# Mutating a nanobody against a *Mangrovimonas* T9SS sorting domain protein

The target is a T9SS type A sorting domain-containing protein from *Mangrovimonas* sp.

Target sequence: MKIKCYYQNQELTVSSQNTITAIHIYDLNGKVFYAIEPKKNNLTISLIDFNMASSVYIVKVQTQQGNFYKKFFVDKRFN

Starting nanobody, numbered sequentially along the chain: DVQLQASGGGSVQAGGSLRLSCVASQNISRFAALGWYRQVPGSQRERVALITLAGIIYAGSVEGRFTISRDNAKNSIYLQMNNLKPEDSAVYYCRAIDVYSYWGQGTQVTVSS

Backbone model:
């Protein structure tokens, strides 16, 4: 399972060889900020309107082949 | 595809109230976020209120005066606007967000002194 995932300019970009069945974004306390079922291999998620505090967040990328997790940092001052 | 139909705009004197409605062509429970934005001529659309899984976000200028709500059974989103001010005058748009953004047609709100 090969997944590329990065956060830049208030956007989260996800690319997977397997179809992405779900994406969840949550903070370190487990509070969920974003959840979608895209059914796509590639997508970009804009977080600019979600008023997320400056902090570390976790993205969970679900596929039929398994789950992928990555930490990323949101810097609210960027807006 | 997703269609959103906004209504409820109009003219009102300062201090008055209006309630905006937005009806979606699909089940609104599928979306990551649902909200209202507004735009005055020459400016970008600004977020007024957004329902997310983490909670509801209001613009600072409307907090305490506006209330966003949803009714999943009616596939509808509402914006209750109380204590309206002239600076609230704008075209208001509803928005639904998943992988894509879907926008309703605007409804004009005009608040006179």
């Amino acid at each position: 399972m090969k997944i590329k995932c990065y956060y830049q300019n208030q956007e989260l970009t996800v690319s997977s060889q397997n179809t992405i069945t779900a994406i969840h974004i949550y903070d370190l306390n487990g509070k969920v900020f974003y959840a979608i079922e895209p059914k796509k291999n590639n997508l970009t998620i804009s977080l600019i309107d979600f008023n997320m505090a400056s902090s570390v967040y976790i993205v969970k990328v679900q596929t039929q082949q398994g789950n992928f997790y990555k930490k990323f940092f949101v810097d609210k001052r960027f807006n | 595809d997703v269609q959103l139909q906004a209504s409820g705009g109009g003219s009102v004197q300062a201090g008055g109230s209006l309630r905006l409605s937005c009806v979606a062509s699909q089940n609104i429970s599928r979306f990551a976020a649902l909200g209202w934005y507004r735009q005055v001529p020459g400016s970008q659309r600004e977020r007024v209120a957004l329902i997310t899984l983490a909670g509801i976000i209001y613009a600072g200028s409307v907090e305490g005066r506006f209330t966003i709500s949803r009714d999943n059974a009616k596939n509808s989103i509402y914006l209750q606007m109380n204590n309206l001010k002239p600076e609230d005058s704008a075209v208001y748009y509803c928005r639904a967000i998943d992988v894509y953004s879907y926008w309703g047609q605007g409804t004009q709100v005009t608040v006179s002194s």

Nothing here has been tested at the bench: all structures and effects on binding are model predictions.

## Thr52Ile

Thr52Ile is predicted to weaken binding sharply. The binder's Thr52, in CDR2, rests against Phe50 in a target loop. Isoleucine might seem a natural partner for an aromatic ring, yet the model cannot place this variant on the target with confidence. The extra bulk or the missing hydroxyl could be responsible, and the starting design remains the parent sequence.

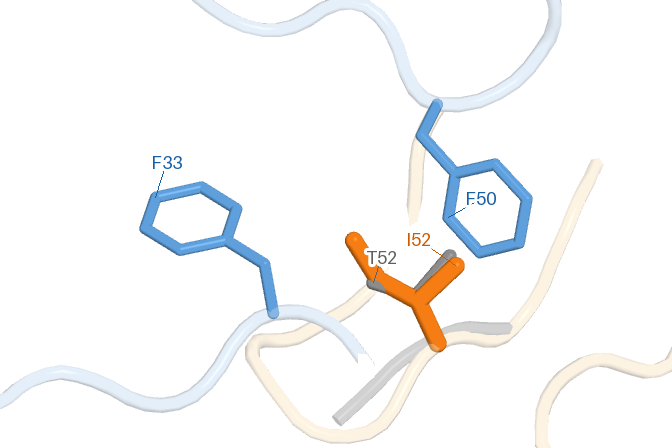
Thr52Ile overlaid on the parent's pose, with the old side chain in gray, the new one in orange and target residues Phe33 and Phe50 in blue. Throughout, dashed lines are the polar contacts of just the one model drawn; a bond that most other predictions lack is treated as absent in the text.

## Ile57Val + Arg95Gln

There is reason to expect that Ile57Val + Arg95Gln makes binding much weaker. In the parent, CDR2's Ile57 lies against target Phe50 and Asn51, while CDR3's Arg95 forms a salt bridge with target Asp49. Neutral glutamine cannot supply that charge pairing, a plausible cost. With two changes and no reliable pose, though, the cause stays open.

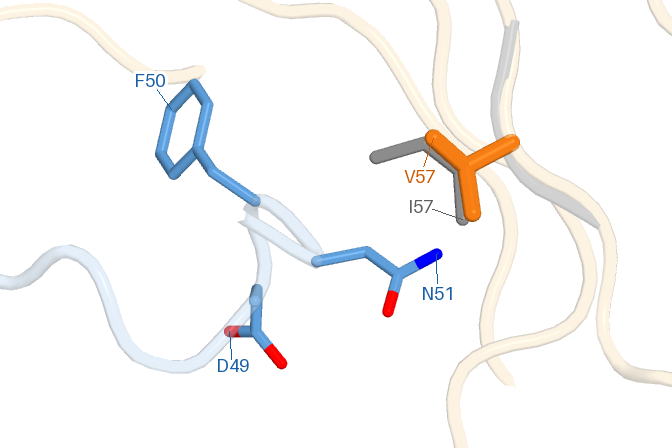
Ile57Val overlaid on the parent's pose, beside target Asp49, Phe50 and Asn51.

## Ala32Trp + Thr52Met

With Ala32Trp + Thr52Met introduced, predicted affinity falls steeply. The binder's Ala32, in CDR1, normally touches target Tyr34, and its Thr52 touches target Phe50. Both replacements are considerably larger, so crowding is a reasonable guess, but no dependable complex emerges to check it against.

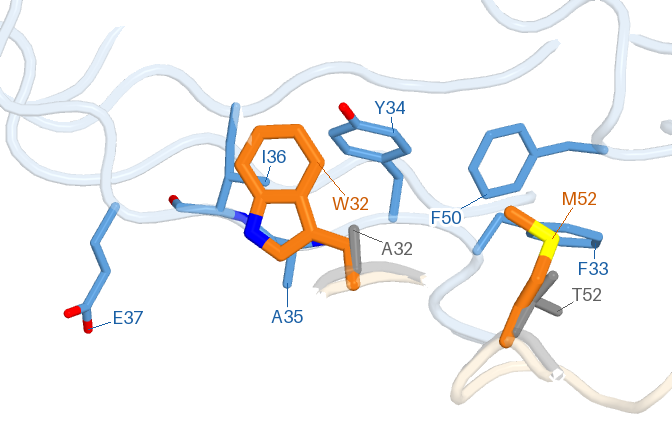
Ala32Trp + Thr52Met overlaid on the parent's pose, near target Phe33 through Glu37 and Phe50.

## Leu53Phe

Leu53Phe, compared with the parent sequence, is predicted to reduce affinity. Leu53 in CDR2 lies along the target's Val32, Tyr34 and Ala35. Phenylalanine keeps these neighbors and adds target Phe33, so the contacts alone do not explain the loss. Touching more of the target need not mean fitting it better.

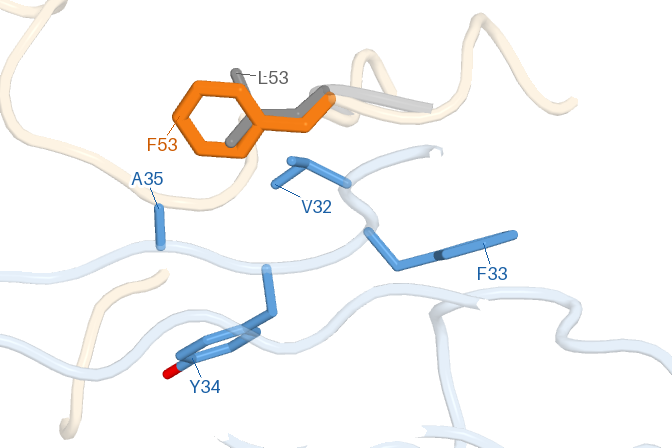
Leu53Phe alongside target Val32, Phe33, Tyr34 and Ala35.

## Leu53Pro + Arg95Lys

The Leu53Pro + Arg95Lys variant is predicted to bind more tightly than the parent. The binder's Pro53 keeps target Val32 and Tyr34 and trades Ala35 for Phe33. Lys95 preserves the salt bridge to target Asp49, which the binder's Ile97 now also touches.

Proline may steady CDR2 against the target strand, and lysine may suit the space around the aspartate, but their contributions cannot be separated. Both mutations enter the parent sequence.

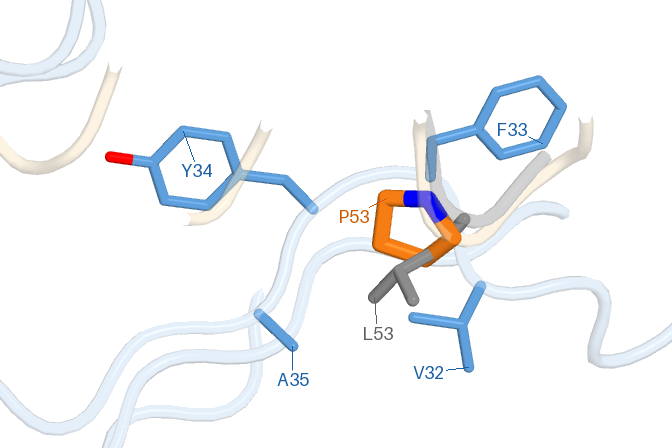
Leu53Pro alongside target Val32, Phe33, Tyr34 and Ala35.

## Val99Ala + Tyr100Asn

For Val99Ala + Tyr100Asn, the prediction is that binding holds. In CDR3, alanine still reaches target Leu43, as valine does. Tyr100's hydrogen bond to target Lys40 gives way to a glancing contact from asparagine. Neither original side chain seems essential, but with no gain, the parent is unchanged.

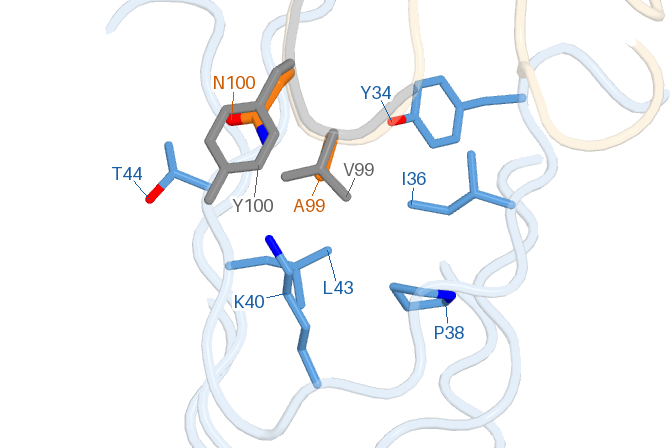
Val99Ala + Tyr100Asn near target Ile36, Pro38, Lys40 and Leu43.

## Thr52Tyr + Tyr100Lys

There is reason to expect far weaker binding from Thr52Tyr + Tyr100Lys. The binder's Tyr52 reaches target Phe33 as well as Phe50, and its Leu50 also meets that Phe50. However, the binder's Pro53 loses target Tyr34 and its Ile97 loses target Phe50, as though the large ring displaces established packing.

Meanwhile, the binder's Lys100 makes no lasting contact, replacing a hydrogen bond to target Lys40 with a potentially repelling charge. Either mutation could contribute.

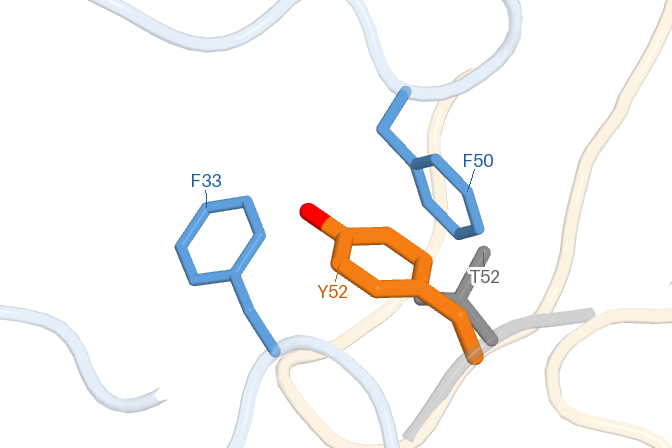
Thr52Tyr beside target Phe33 and Phe50.

## Tyr100Asn

With Tyr100Asn introduced alone, computed affinity holds steady. The shorter side chain again only grazes target Lys40. This isolates the change and suggests that the tyrosine's hydrogen bond is worth little, perhaps because water can satisfy a flexible lysine just as well.

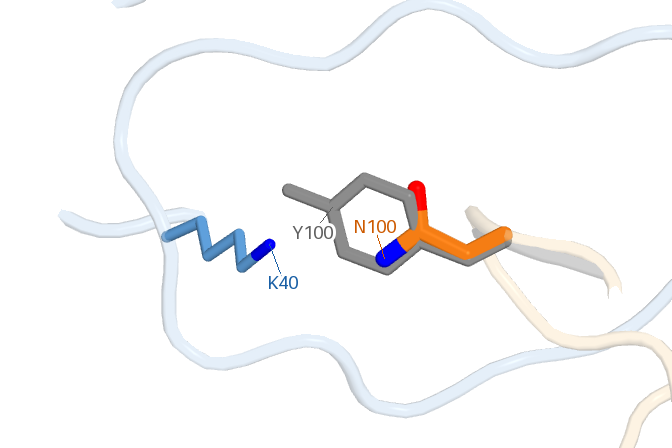
Tyr100Asn next to target Lys40.

## Leu34Val + Tyr100Asn

Leu34Val + Tyr100Asn is predicted to preserve the parent's affinity. The binder's position 34, in CDR1, has no persistent target contact as either leucine or valine. Its Asn100 now loses regular contact with the target altogether, further evidence that the bond to Lys40 is dispensable. Neither mutation is kept.

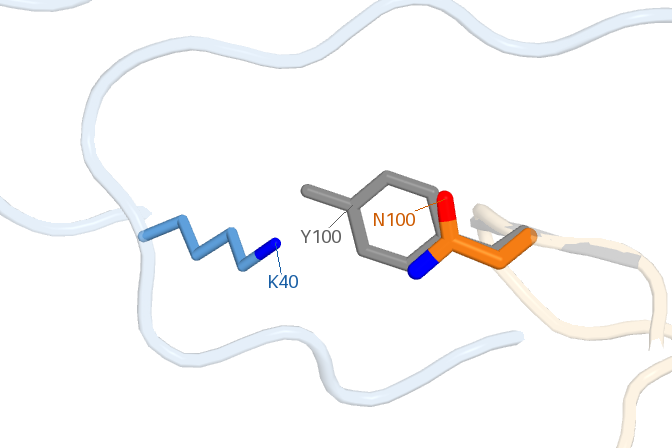
Tyr100Asn and target Lys40 in the double mutant.

## Ala33Gly + Val99Met

The Ala33Gly + Val99Met variant is expected to bind more strongly than the parent. Where the binder's Val99 reaches only target Leu43, the longer methionine spans Ile36, Pro38 and Leu43, a nonpolar patch that suits its greasy side chain.

In CDR1, Gly33 nearly gives up alanine's contact with target Phe50, while the neighboring Ala32 gains one. Either the broader coverage or this local adjustment could help, and both mutations are carried forward.

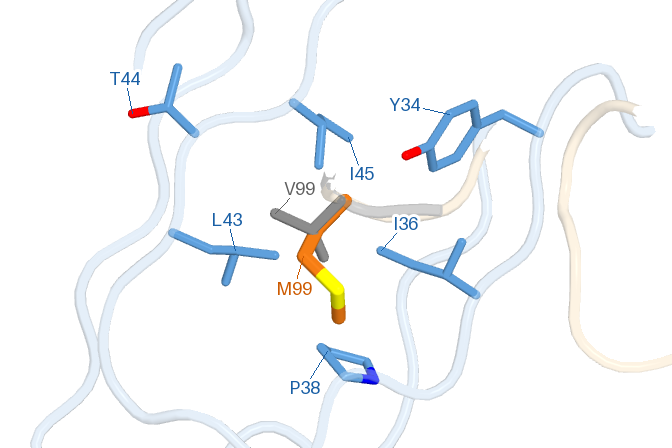
Val99Met among target residues including Ile36, Pro38 and Leu43.

## Ala32Tyr + Ala54Met

The predicted consequence of Ala32Tyr + Ala54Met is that binding worsens greatly. The binder's Tyr32 leaves target Tyr34 and Phe50 for Ala35 and Ile36, hydrogen bonding to the Ala35 backbone.

In CDR2, Met54 touches target Lys31 and Phe33 but lacks alanine's backbone hydrogen bonds to Lys31 and Val32. The binder's Pro53 also loses target Val32 and Tyr34. Together, the larger residues appear to pry CDR2 from the target strand.

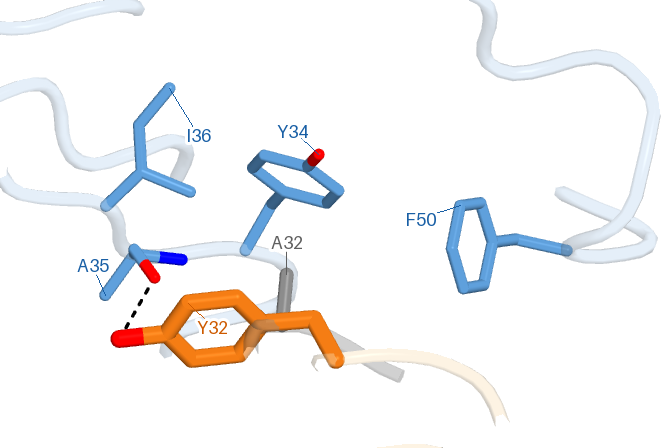
Ala32Tyr near target Tyr34, Ala35, Ile36 and Phe50.

## Thr52Arg + Asp98Glu

There is reason to expect that Thr52Arg + Asp98Glu weakens binding substantially. The binder's Arg52 stays against target Phe50 and adds a hydrogen bond to its backbone. In CDR3, Glu98 retains aspartate's backbone hydrogen bond to target Tyr34 and also touches Ile36.

Against these gains, the binder's Ile57 loses target Phe50 and its Tyr100 loses target Lys40. Crowding at position 52 would fit the earlier variants, although glutamate may share responsibility.

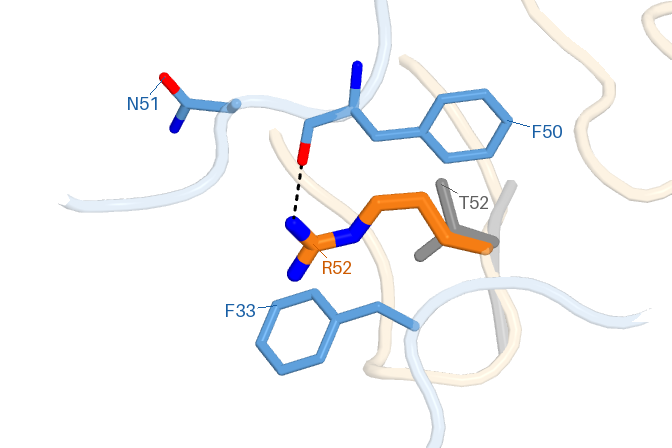
Thr52Arg beside target Phe33, Phe50 and Asn51.

## Asp98Ser + Tyr100Leu

With Asp98Ser + Tyr100Leu introduced, modelled affinity falls. The binder's Ser98 keeps the backbone hydrogen bond to target Tyr34, while Leu100 drops the bond to target Lys40 and finds no stable partner. Since that bond has looked expendable, the more telling change may be Met99 slipping off target Ile36. Either mutation could have shifted CDR3.

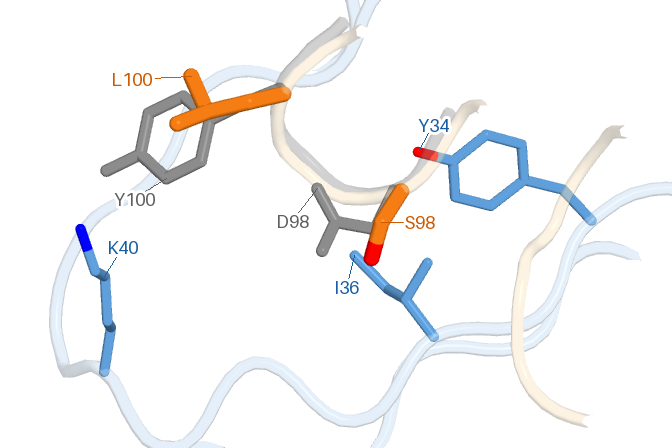
Asp98Ser + Tyr100Leu near target Tyr34, Ile36 and Lys40.

## Met99Trp

Met99Trp, compared with the parent sequence, is predicted to enhance affinity. The binder's tryptophan keeps target Ile36, Pro38 and Leu43 and extends to Lys40. Its broad ring probably buries more of this nonpolar patch, and can also lie against lysine's hydrocarbon stem. The gain comes even though the binder's Tyr100 loses its hydrogen bond to Lys40. Trp99 joins the parent sequence.

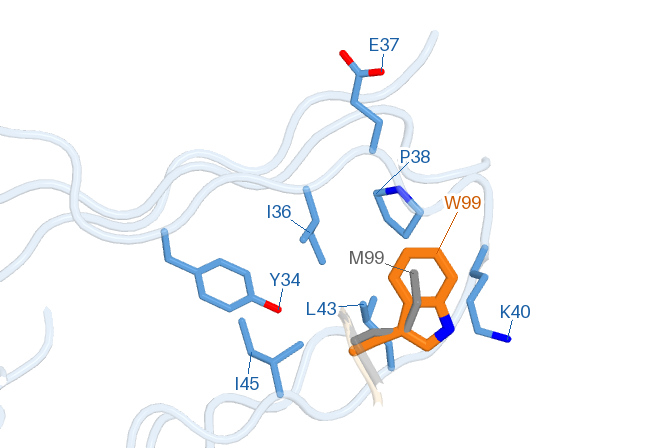
Met99Trp among target residues including Ile36, Pro38, Lys40 and Leu43.

## Ile57Val

The Ile57Val variant is predicted to bind about as well as the parent, which stays in place. One carbon shorter, the binder's valine keeps target Asn51 but no longer reaches Phe50, apparently at little cost. This points toward Arg95Gln as the source of the large loss when the two were paired, although the parent has changed since then.

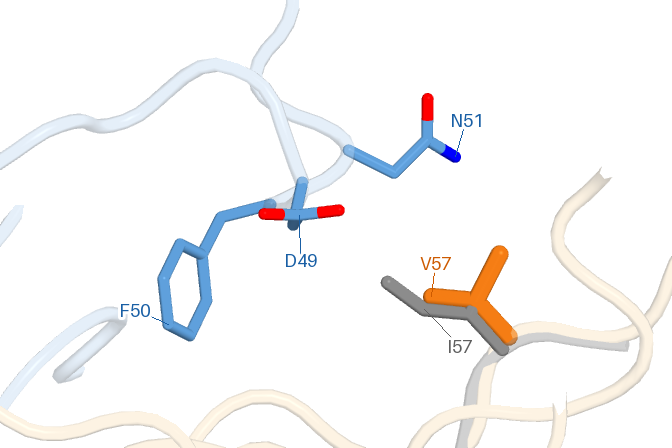
Ile57Val beside target Asp49, Phe50 and Asn51.

## Ile97Ser

For Ile97Ser, the prediction is that binding worsens drastically. Ile97 in CDR3 presses against target Asp49 and Phe50, whereas serine only brushes Phe50. The binder's framework residue Tyr37 gains packing against Asp49, evidently too little to compensate. A small polar side chain probably leaves the aromatic ring poorly covered, and it may also expose the neighboring salt bridge to water.

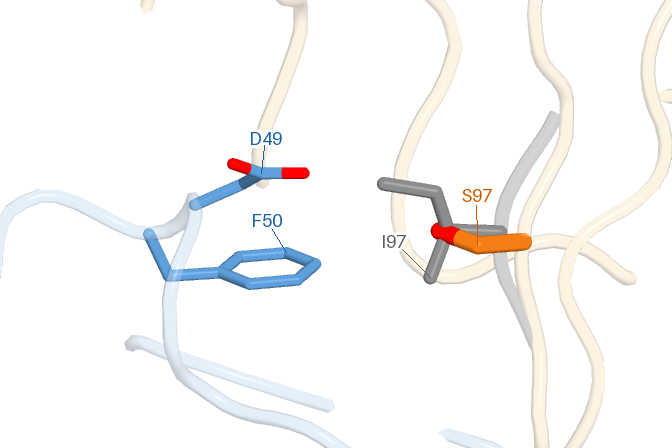
Ile97Ser beside target Asp49 and Phe50.

## Asp98Asn

There is reason to expect that Asp98Asn makes binding neither stronger nor weaker. The binder's hydrogen bond to target Tyr34 comes from the backbone at this position and survives the swap. Asparagine has nearly the shape of aspartate, so the negative charge appears unnecessary. The parent keeps Asp98.

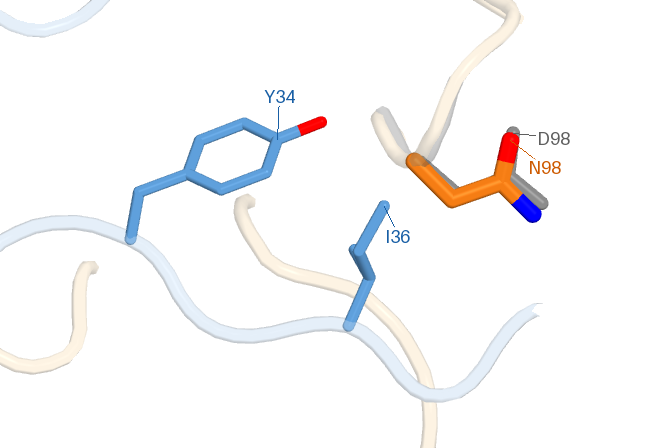
Asp98Asn near target Tyr34 and Ile36.

## Thr52Asn + Ile97Pro

With Thr52Asn + Ile97Pro introduced, predicted affinity plunges. Both original binder residues contact target Phe50, and Ile97 also meets Asp49. Asparagine lacks threonine's methyl group and compact branching, while proline shortens the nonpolar reach and constrains CDR3. The model settles on no trustworthy arrangement, so either change, or both, could be responsible.

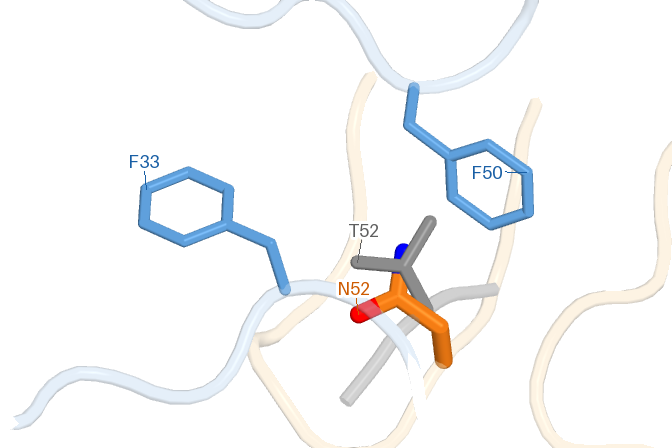
Thr52Asn overlaid on the parent's pose, beside target Phe33 and Phe50.

## The resulting design

The best design is the Met99Trp variant, which differs from the start by Ala33Gly + Leu53Pro + Arg95Lys + Val99Trp. It is predicted to bind far more strongly than the starting nanobody, with a confidently modelled interface.

Final sequence: DVQLQASGGGSVQAGGSLRLSCVASQNISRFAGLGWYRQVPGSQRERVALITPAGIIYAGSVEGRFTISRDNAKNSIYLQMNNLKPEDSAVYYCKAIDWYSYWGQGTQVTVSS

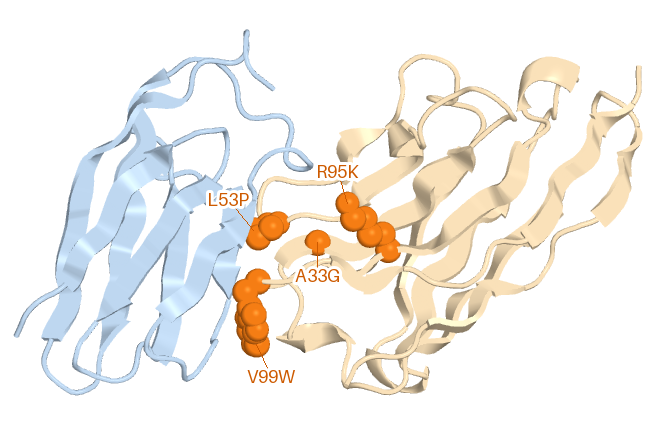
The whole final complex, with the target in pale blue, the binder in pale orange and side chains that differ from the start as orange spheres.

## What this target wants from a binder

The predictions favor a close fit around the target's Asp49 and Phe50. Asp49 pairs with a positive side chain at binder position 95, either lysine or arginine, and takes hydrogen bonds from framework Tyr37 and Arg47. Phe50 is surrounded by the binder's Ala32, Thr52, Ile57 and Ile97. Position 97 appears to need nonpolar bulk, while 57 tolerates valine. Thr52 is best left alone: every variant replacing it fares far worse, though only isoleucine is tried by itself.

Along target Lys31 to Tyr34, the predictions favor compact residues and intact backbone hydrogen bonds. The binder's Pro53 and Ala54 fit here, and position 98 bonds to Tyr34 with either aspartate or asparagine. Variants with bulkier residues at 32, 53 or 54 all lose predicted affinity, even when they add contacts.

The place where bulk is favored is binder position 99, with tryptophan covering target Ile36, Pro38, Lys40 and Leu43. That packing seems worth more than the hydrogen bond from Tyr100. Above all, the predictions argue against crowding or uncovering the target's Phe50, and probably against leaving its Asp49 without a positive partner.